# Changing a nanobody against a DUF1902 protein

The target is a DUF1902 domain-containing protein from Sphingomonadaceae.

Target sequence: MAEWTVRADYDPDSKSWYVFDSDVPGLSTGADSLEELEAKLPGMIVELLALNEHLFDDNSRINGPHSFRLVAHHEAFRAIAA

Starting nanobody: EVQLQASGGGFVQPGGSLRLSCAASGAPSHFLVRGWFRQAPGKEREFVSAITGNRREYHYYADSVKGRFTISRDNSKNTVYLQMNSLRAEDTATYYCAWSRDFLSDEDYAYWGQGTQVTVSS

Predicted complex (target, then binder):
């Protein structure tokens, strides 16, 4: 079973989550919540793997059943007033 | 507010070249999908090319333009380019740039530029 990693961060300006890194070629997407992002990923992953199948030397990774790991990253840094 | 400004259109003879630019102001940094569409009078808008990816670029082209058009970007200027070579009369159209969160759906292109006219006259 091929496992794909999707890393997302929160953008406070747009108030949405976006994918900043993934081993799925060409994956660039976002959503207003992690739940929405997770729901859209299966379809996008399958479509992108098909569109980019020429980037793989053999098809064993892209032909099997798929799974993905969504890793959410977010940091905030703020000064605390005395 | 996000604004896209497309430029570089013009009048050119068949076999000629043009370079379109689409500069963005205020665009969120996470919108990494940039596309070009075109529409001739009386026809539906059609996909031309898209560029995506963060560290590695992925380029996509409509079959009608493969080998003649090249998409590129300059992230330091928040700008995407379309180099159009070997232009033909059928390339005559208004060209639109758009930015999206989702590469695979033109319904999800949230930001569209004003069109720039490309006219190829024999």
């Amino acid at each position: 079973m091929a496992e794909w990693t999707v890393r997302a961060d929160y953008d406070p300006d747009s108030k949405s989550w976006y994918v900043f890194d993934s081993d799925v070629p060409g994956l660039s997407t976002g959503a207003d919540s992690l739940e929405e992002l997770e729901a859209k990923l299966p379809g996008m992953i399958v479509e992108l793997l098909a569109l980019n199948e020429h980037l793989f030397d053999d098809n064993s990774r892209i032909n099997g059943p798929h799974s993905f790991r969504l890793v959410a990253h977010h940091e905030a840094f703020r000064a605390i007033a005395a | 507010e996000v604004q896209l400004q497309a430029s570089g259109g013009g009048f050119v003879q068949p076999g000629g070249s043009l370079r379109l630019s689409c500069a963005a102001s205020g665009a969120p940094s996470h919108f990494l999908v940039r596309g070009w569409f075109r529409q001739a009078p009386g026809k539906e808008r059609e996909f031309v090319s898209a560029i995506t990816g963060n560290r590695r670029e992925y380029h996509y082209y409509a079959d009608s333009v493969k080998g003649r058009f090249t998409i590129s970007r300059d992230n330091s200027k928040n700008t995407v380019y379309l180099q159009m070579n070997s232009l033909r009369a059928e390339d005559t159209a208004t060209y639109y740039c758009a930015w999206s969160r989702d590469f695979l759906s033109d319904e999800d292109y949230a930001y569209w530029g004003q069109g720039t006219q490309v006219t190829v006259s024999s």

The structures and binding effects described here are computed predictions, not experimental measurements.

## P28->K and F31->Y

The first variant makes two changes in the binder's CDR1 loop, P28->K and F31->Y (numbered sequentially along the chain), and is predicted to leave stability about the same. Neither it nor the starting nanobody can be placed reliably on the target, so there are no contacts to compare. The starting design remains the parent sequence, on which the next variant is built.

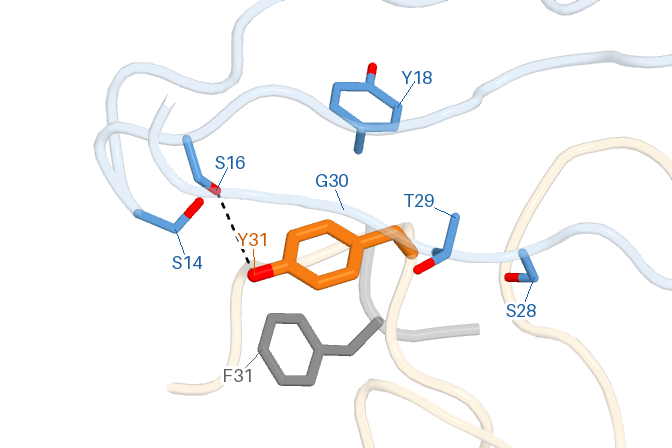
Binder change F31->Y near target S14, S16 and Y18, with the old side chain in gray, the new one in orange and target residues in blue. Dashes in these pictures mark polar contacts in a single prediction; the text counts only contacts that most of the models share.

## S100->N and D102->S

In CDR3, S100->N and D102->S make little difference to predicted stability. Binder S102 rests against target T29 and hydrogen-bonds to it and to the G30 backbone, while binder N100 finds no consistent partner. These modelled contacts bring no clear advantage, and neither change is kept.

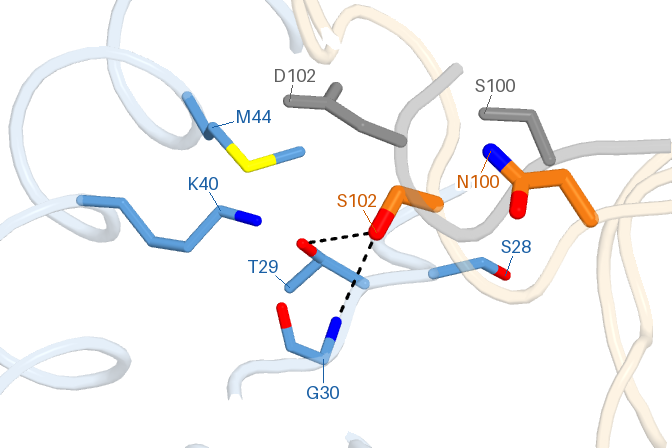
Binder changes D102->S and S100->N, with target T29, G30 and K40.

## F31->Y and R101->F

Pairing F31->Y with R101->F is predicted to neither stabilize nor destabilize the complex appreciably. Binder Y31 lies against target Y18, hydrogen-bonds to S14 and S16, and reaches S28 through its own backbone. Binder F101 covers target T29 and G30, with a backbone hydrogen bond to T29. The contacts look reasonable and do not explain the lack of gain. The parent sequence stays.

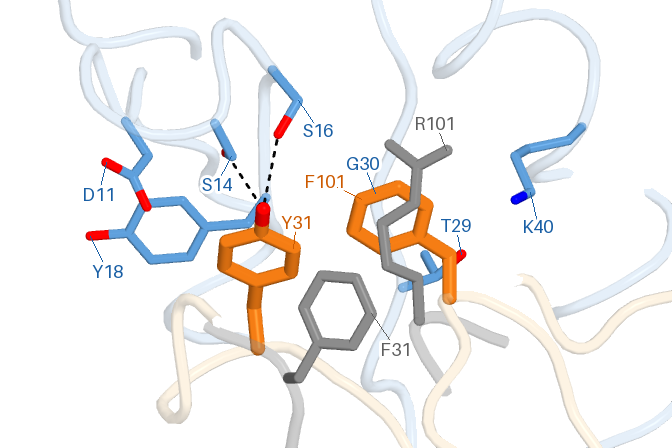
Binder changes R101->F and F31->Y beside target S14, S16, Y18, T29 and G30.

## T52->A and R101->Q

With T52->A in CDR2 and R101->Q in CDR3, predicted stability is essentially unchanged. One change removes a hydroxyl and the other a positive charge, but without a dependable binding orientation, neither can be tied to an interaction. Both are set aside.

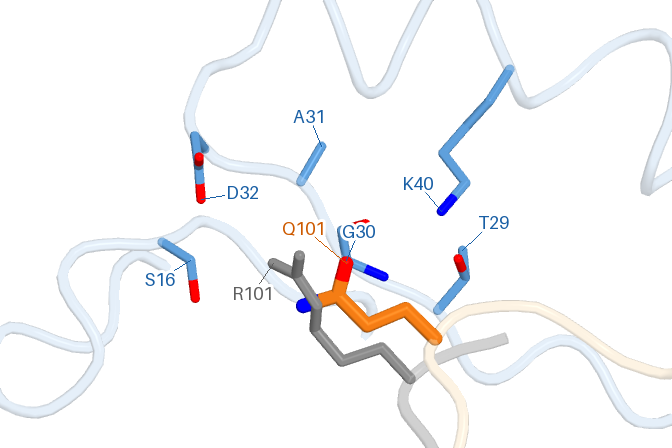
Binder change R101->Q near target G30, A31 and D32.

## F31->Y, V33->S and S105->L

Together, F31->Y, V33->S and S105->L are predicted to stabilize the complex. Where the parent sequence has no settled placement, this variant has binder S33 in CDR1 hydrogen-bonding to target S28, and binder L105 in CDR3 leaning on L51 in a target helix. Binder Y31 makes no lasting contact here.

A small hydroxyl suits a serine partner, and two leucines can shield each other from water. Either pairing may help, though their effects cannot be separated. All three changes enter the parent sequence.

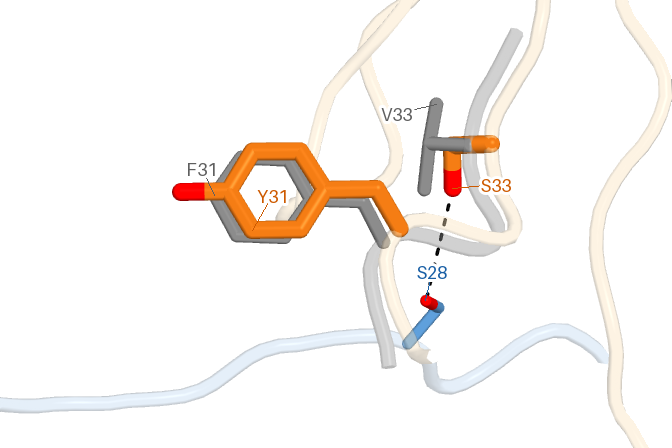
Binder changes V33->S and F31->Y, with target S28.

## S100->N and D106->S

The CDR3 changes S100->N and D106->S are predicted to stabilize the complex greatly. Neither position holds a steady contact with the target before or after, so direct interactions do not explain the gain.

The differences appear elsewhere. Binder S29 takes over from H30 in hydrogen-bonding to target D11, and binder Y31 gains a hydrogen bond to target S16 and packing against Y18. Binder N54 loses its bond to the target F20 backbone. An altered CDR3 shape or charge may be shifting how the nanobody sits. Both changes are carried forward.

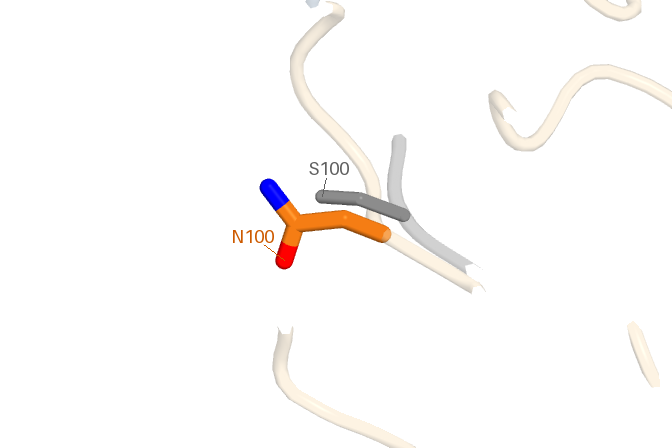
Binder change S100->N, with no target residue close enough to be drawn.

## S33->Y and R55->L

A variant carrying S33->Y and R55->L is predicted to destabilize the complex. Binder S33 has a hydrogen bond to target S28; the larger Y33 presses against that residue and bonds to the backbone of target G26 and S28. In CDR2, binder L55 keeps arginine's backbone pairing with target F20 and its packing on F20 and D21, but cannot form the salt bridge to D21.

Binder S29 and Y31 also lose their bonds to target D11 and S16, respectively. The losses may outweigh what tyrosine adds, and the parent sequence is retained.

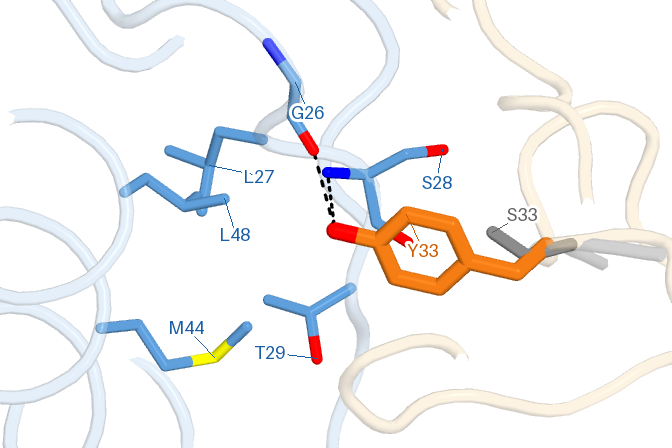
Binder change S33->Y beside target G26, L27 and S28.

## R101->S and L105->M

Introducing R101->S and L105->M is predicted to destabilize the complex severely. In the parent sequence, binder R101 lies along target G30 and A31 and forms a salt bridge with D32, while binder L105 meets target L51. The variant has no reliable placement and is dropped. Serine lacks both arginine's reach and its charge, a plausible cause, although the methionine may contribute.

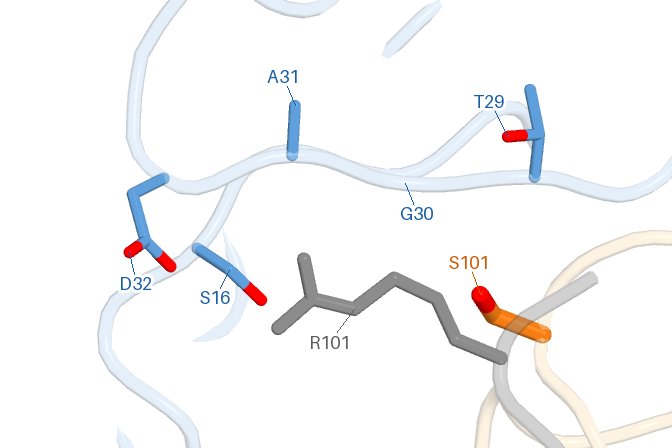
Binder change R101->S, with target G30, A31 and D32.

## Y31->F and S33->L

The CDR1 pair Y31->F and S33->L brings a large predicted destabilization. Binder F31 still rests on target Y18 and makes a backbone hydrogen bond to S28, but tyrosine's bonds to target S14 and S16 are gone. Binder L33 loses serine's bond to target S28 without finding another partner.

Farther away, binder F103 replaces L105 against target L51. Removing both hydroxyls probably leaves CDR1 a poorer match for this polar surface, and neither change is kept.

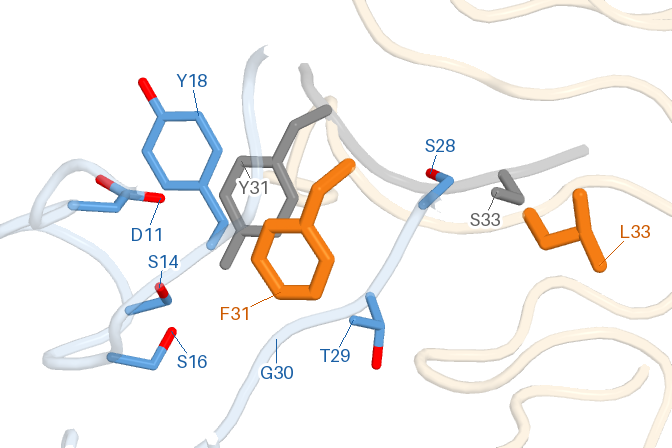
Binder changes Y31->F and S33->L among target S14, S16, Y18 and S28.

## Y31->H and R101->P

Y31->H with R101->P is predicted to destabilize the complex strongly. Binder H31 only grazes the target around Y18, without tyrosine's hydrogen bonds. Binder P101 skims target S28 to G30 and offers no charge to D32. Proline also restricts the backbone, which could distort CDR3. The parent sequence stands.

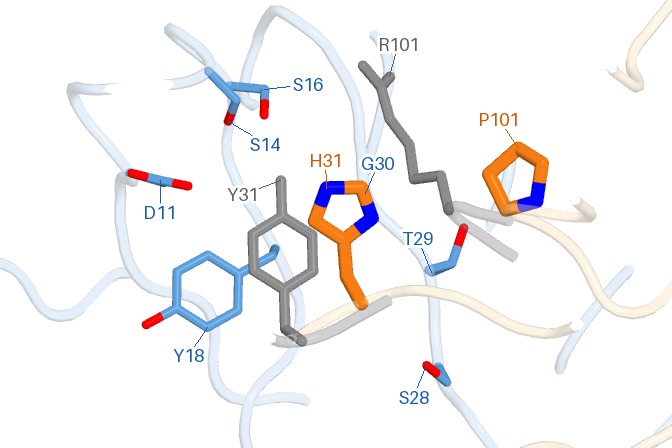
Binder changes R101->P and Y31->H near target Y18, S28, T29 and G30.

## N54->Y and R56->K

In CDR2, N54->Y and R56->K are predicted to destabilize the complex. Binder N54 hydrogen-bonds to the backbone of target V19 and L27, whereas Y54 only packs against target Y18 and F20. Binder K56 keeps neither arginine's salt bridge to target D21 nor its bond to the S22 backbone.

The intervening binder R55 also loses its backbone pairing with target F20. Aromatic packing and a retained positive charge seem insufficient to replace this polar network, so the variant is not carried forward.

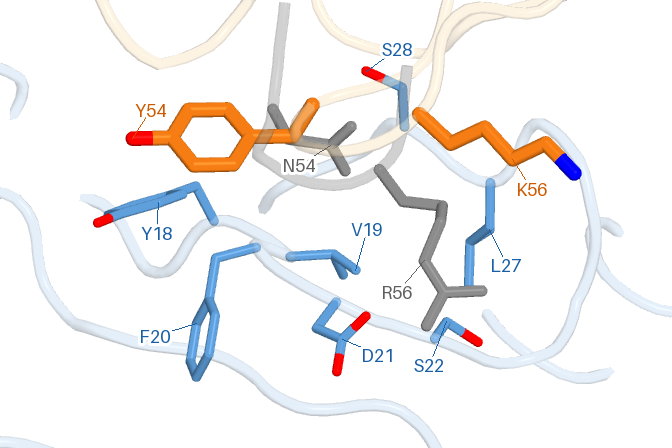
Binder changes N54->Y and R56->K alongside target Y18 to S22 and L27.

## Y31->F and R101->K

Combining Y31->F and R101->K is predicted to destabilize the complex sharply, and the nanobody no longer has a well-defined position. Both changes look conservative. However, phenylalanine has no hydroxyl for target S14 and S16, and lysine offers target D32 a compact amine in place of arginine's broad, flat guanidinium group. Either difference could matter, and both changes are discarded.

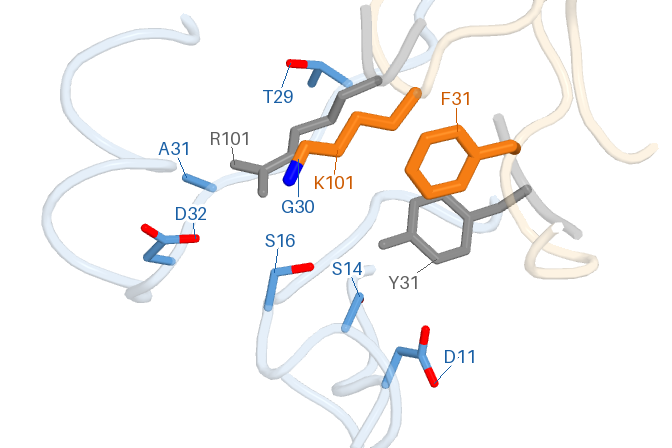
Binder changes R101->K and Y31->F, with target S14, S16, G30 and D32.

## Y31->L and Y58->P

For Y31->L and Y58->P, the prediction is a much less stable complex. Binder L31 still touches target D11 and Y18 but loses the hydrogen bonds to S14 and S16. In CDR2, binder Y58 covers target P25, G26 and N52 and hydrogen-bonds to N52; proline keeps none of this.

New contacts elsewhere in CDR2 apparently fail to make up for the two tyrosines. The parent sequence is unchanged.

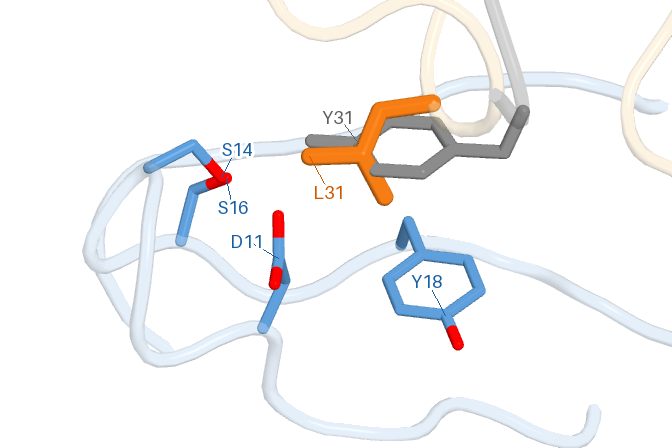
Binder change Y31->L beside target D11, S14, S16 and Y18.

## R55->P and D102->K

R55->P together with D102->K is predicted to destabilize the complex greatly, leaving no trustworthy binding orientation. In the parent sequence, binder R55 pairs backbone to backbone with target F20 and forms a salt bridge with D21. Binder D102 hydrogen-bonds to target T29, touches M44 and forms a salt bridge with K40.

Proline has neither a charge nor a backbone NH, and lysine would put a positive charge near target K40. Both are plausible disruptions, and neither is retained.

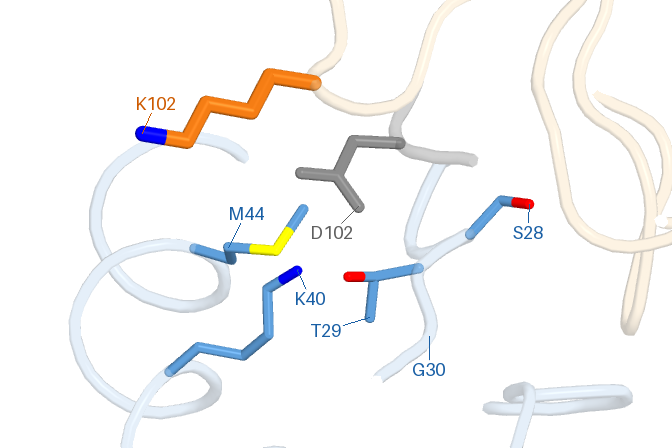
Binder change D102->K laid onto the parent sequence's pose, near target T29, K40 and M44.

## Y31->R and S33->R

The variant with Y31->R and S33->R is predicted to destabilize the complex severely. It cannot be placed with confidence and is dropped. Two long, positively charged side chains replace a ring that lies on target Y18 and a small serine that bonds to target S28. Crowding or mutual repulsion could be responsible.

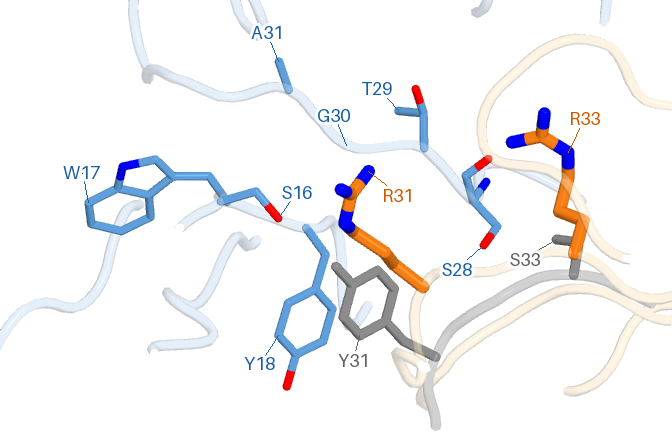
Binder changes Y31->R and S33->R laid onto the parent sequence's pose, near target S16, Y18 and S28.

## R101->S and L105->T

A large predicted destabilization follows from R101->S and L105->T, and the binding orientation is again uncertain. Serine cannot reproduce the salt bridge to target D32, and threonine offers target L51 less hydrophobic surface than leucine. R101->S has now fared poorly with two different partners, which casts suspicion on it, but both variants also remove binder L105. The parent sequence keeps both residues.

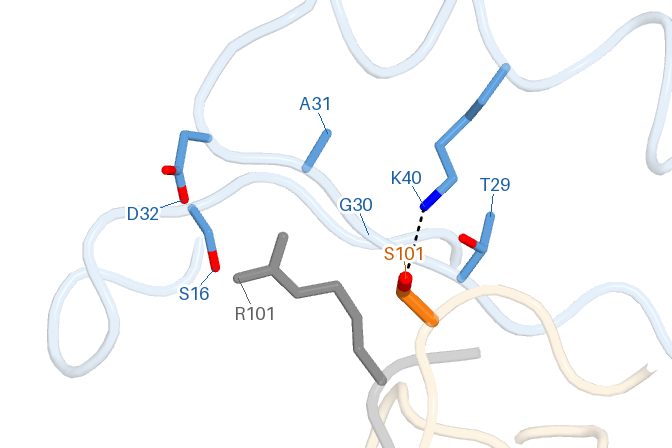
Binder change R101->S near target T29 to D32 and K40.

## Y31->W and A110->Q

Y31->W and A110->Q are predicted to stabilize the complex. Binder W31 gives up tyrosine's bonds to target S14 and S16, hydrogen-bonds to D11 instead, and spans Y18 and G30. Its indole combines a broad aromatic face with an NH donor suited to aspartate.

Binder position 110, in CDR3, has no steady target contact as either residue, so tryptophan is the likelier contributor, though it is not tested alone. The gain comes despite binder S33 losing its bond to target S28. This variant becomes the parent sequence.

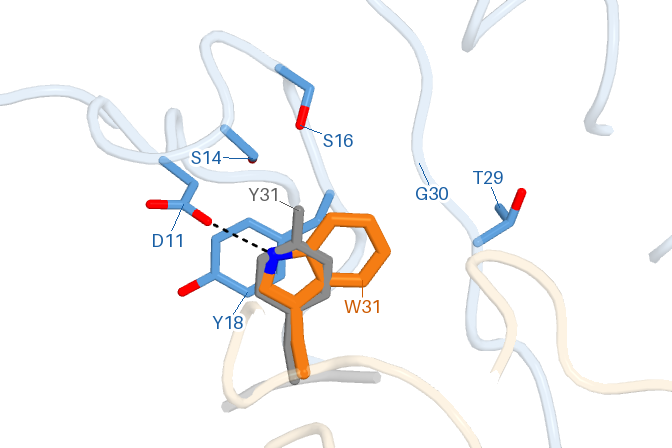
Binder change Y31->W among target D11, S16, Y18 and G30.

## N54->Q, R55->H and R101->K

Making N54->Q, R55->H and R101->K at once is predicted to destabilize the complex strongly. Binder Q54, one methylene longer than asparagine, sits against target Y18 and F20 but loses the bonds to the V19 and L27 backbone. Binder H55 preserves the backbone pairing with target F20.

Binder K101 merely brushes target S28 to G30, with no salt bridge to D32. Side-chain geometry appears to matter at binder positions 54 and 101 even when polarity is conserved. None of the changes is kept.

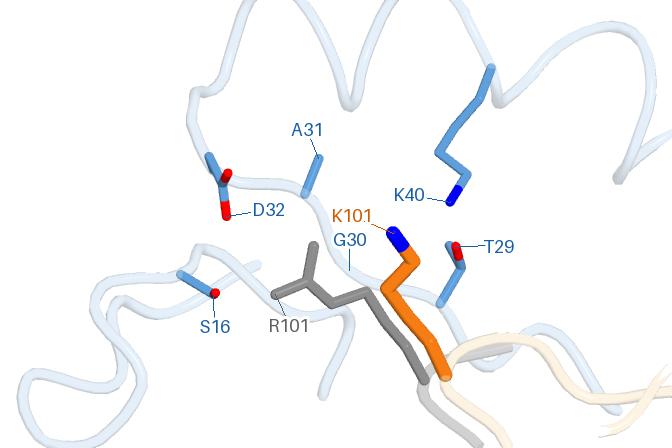
Binder change R101->K beside target G30, A31 and D32.

## N54->F and R101->H

With N54->F and R101->H, the complex is predicted to be far less stable. Binder F54 meets the rings of target Y18 and F20 but cannot supply asparagine's hydrogen bonds. Binder H101, shorter than arginine and usually neutral, makes only glancing contact and loses the salt bridge to target D32. Binder Y58 also lets go of target N52. These polar losses probably outweigh the aromatic packing, and the parent sequence stays.

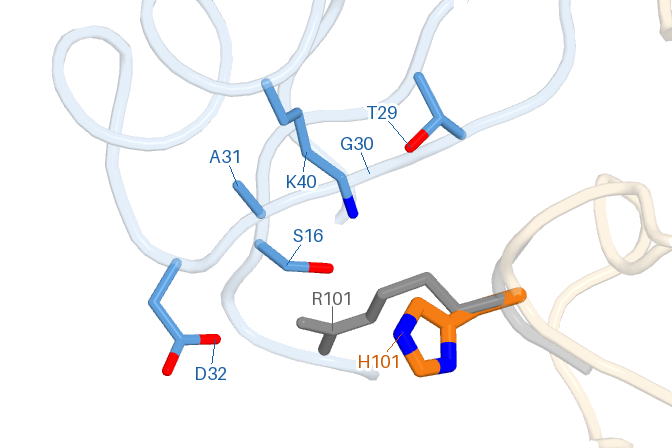
Binder change R101->H, with target T29, G30 and D32.

## What this target wants from a binder

The best design overall is the variant that introduces Y31->W and A110->Q. Relative to the start it carries F31->W, V33->S, S100->N, S105->L, D106->S and A110->Q, and it is predicted to form a far more stable complex, with a confidently modelled interface.

Final sequence: EVQLQASGGGFVQPGGSLRLSCAASGAPSHWLSRGWFRQAPGKEREFVSAITGNRREYHYYADSVKGRFTISRDNSKNTVYLQMNSLRAEDTATYYCAWNRDFLLSEDYQYWGQGTQVTVSS

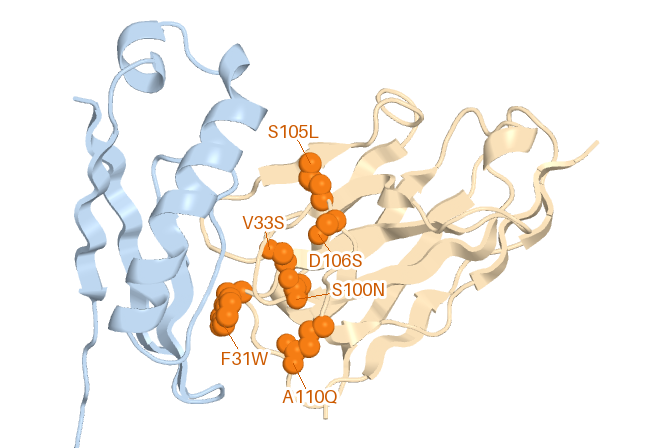
The whole final complex, with the target in pale blue, the binder in pale orange and side chains that differ from the start as orange spheres.

Because every variant combines changes, preferences at single positions are inferences. In CDR1, the predictions favor a large aromatic side chain at position 31 that can lie on target Y18 and also donate a hydrogen bond: tryptophan in the best design, or tyrosine. Binder S29 and H30 support it at target D11 and Y18, and a small serine is favored at binder position 33.

In CDR2, they favor precise polar contacts: binder N54 to the backbone of target V19 and L27, the backbone of binder R55 to target F20, and binder R56 to target D21 and S22. Binder Y58 adds a ring and a hydrogen bond around target P25, G26 and N52.

In CDR3, they favor complementary charges, with binder R101 facing target D32 and binder D102 facing target K40. Binder F103 pairs its backbone with target S28, while binder L105 and framework Y60 give target L51 hydrophobic partners. Binder N100 and S106 are favored as a pair, despite having no steady target contact.

The predictions argue against replacing binder R101, even with lysine, enlarging N54, putting bulky residues at position 33 or reversing the charge at 102. They also disfavor new prolines in the contacting loops and side chains at position 31 that lack either the large ring or the hydrogen-bond donor.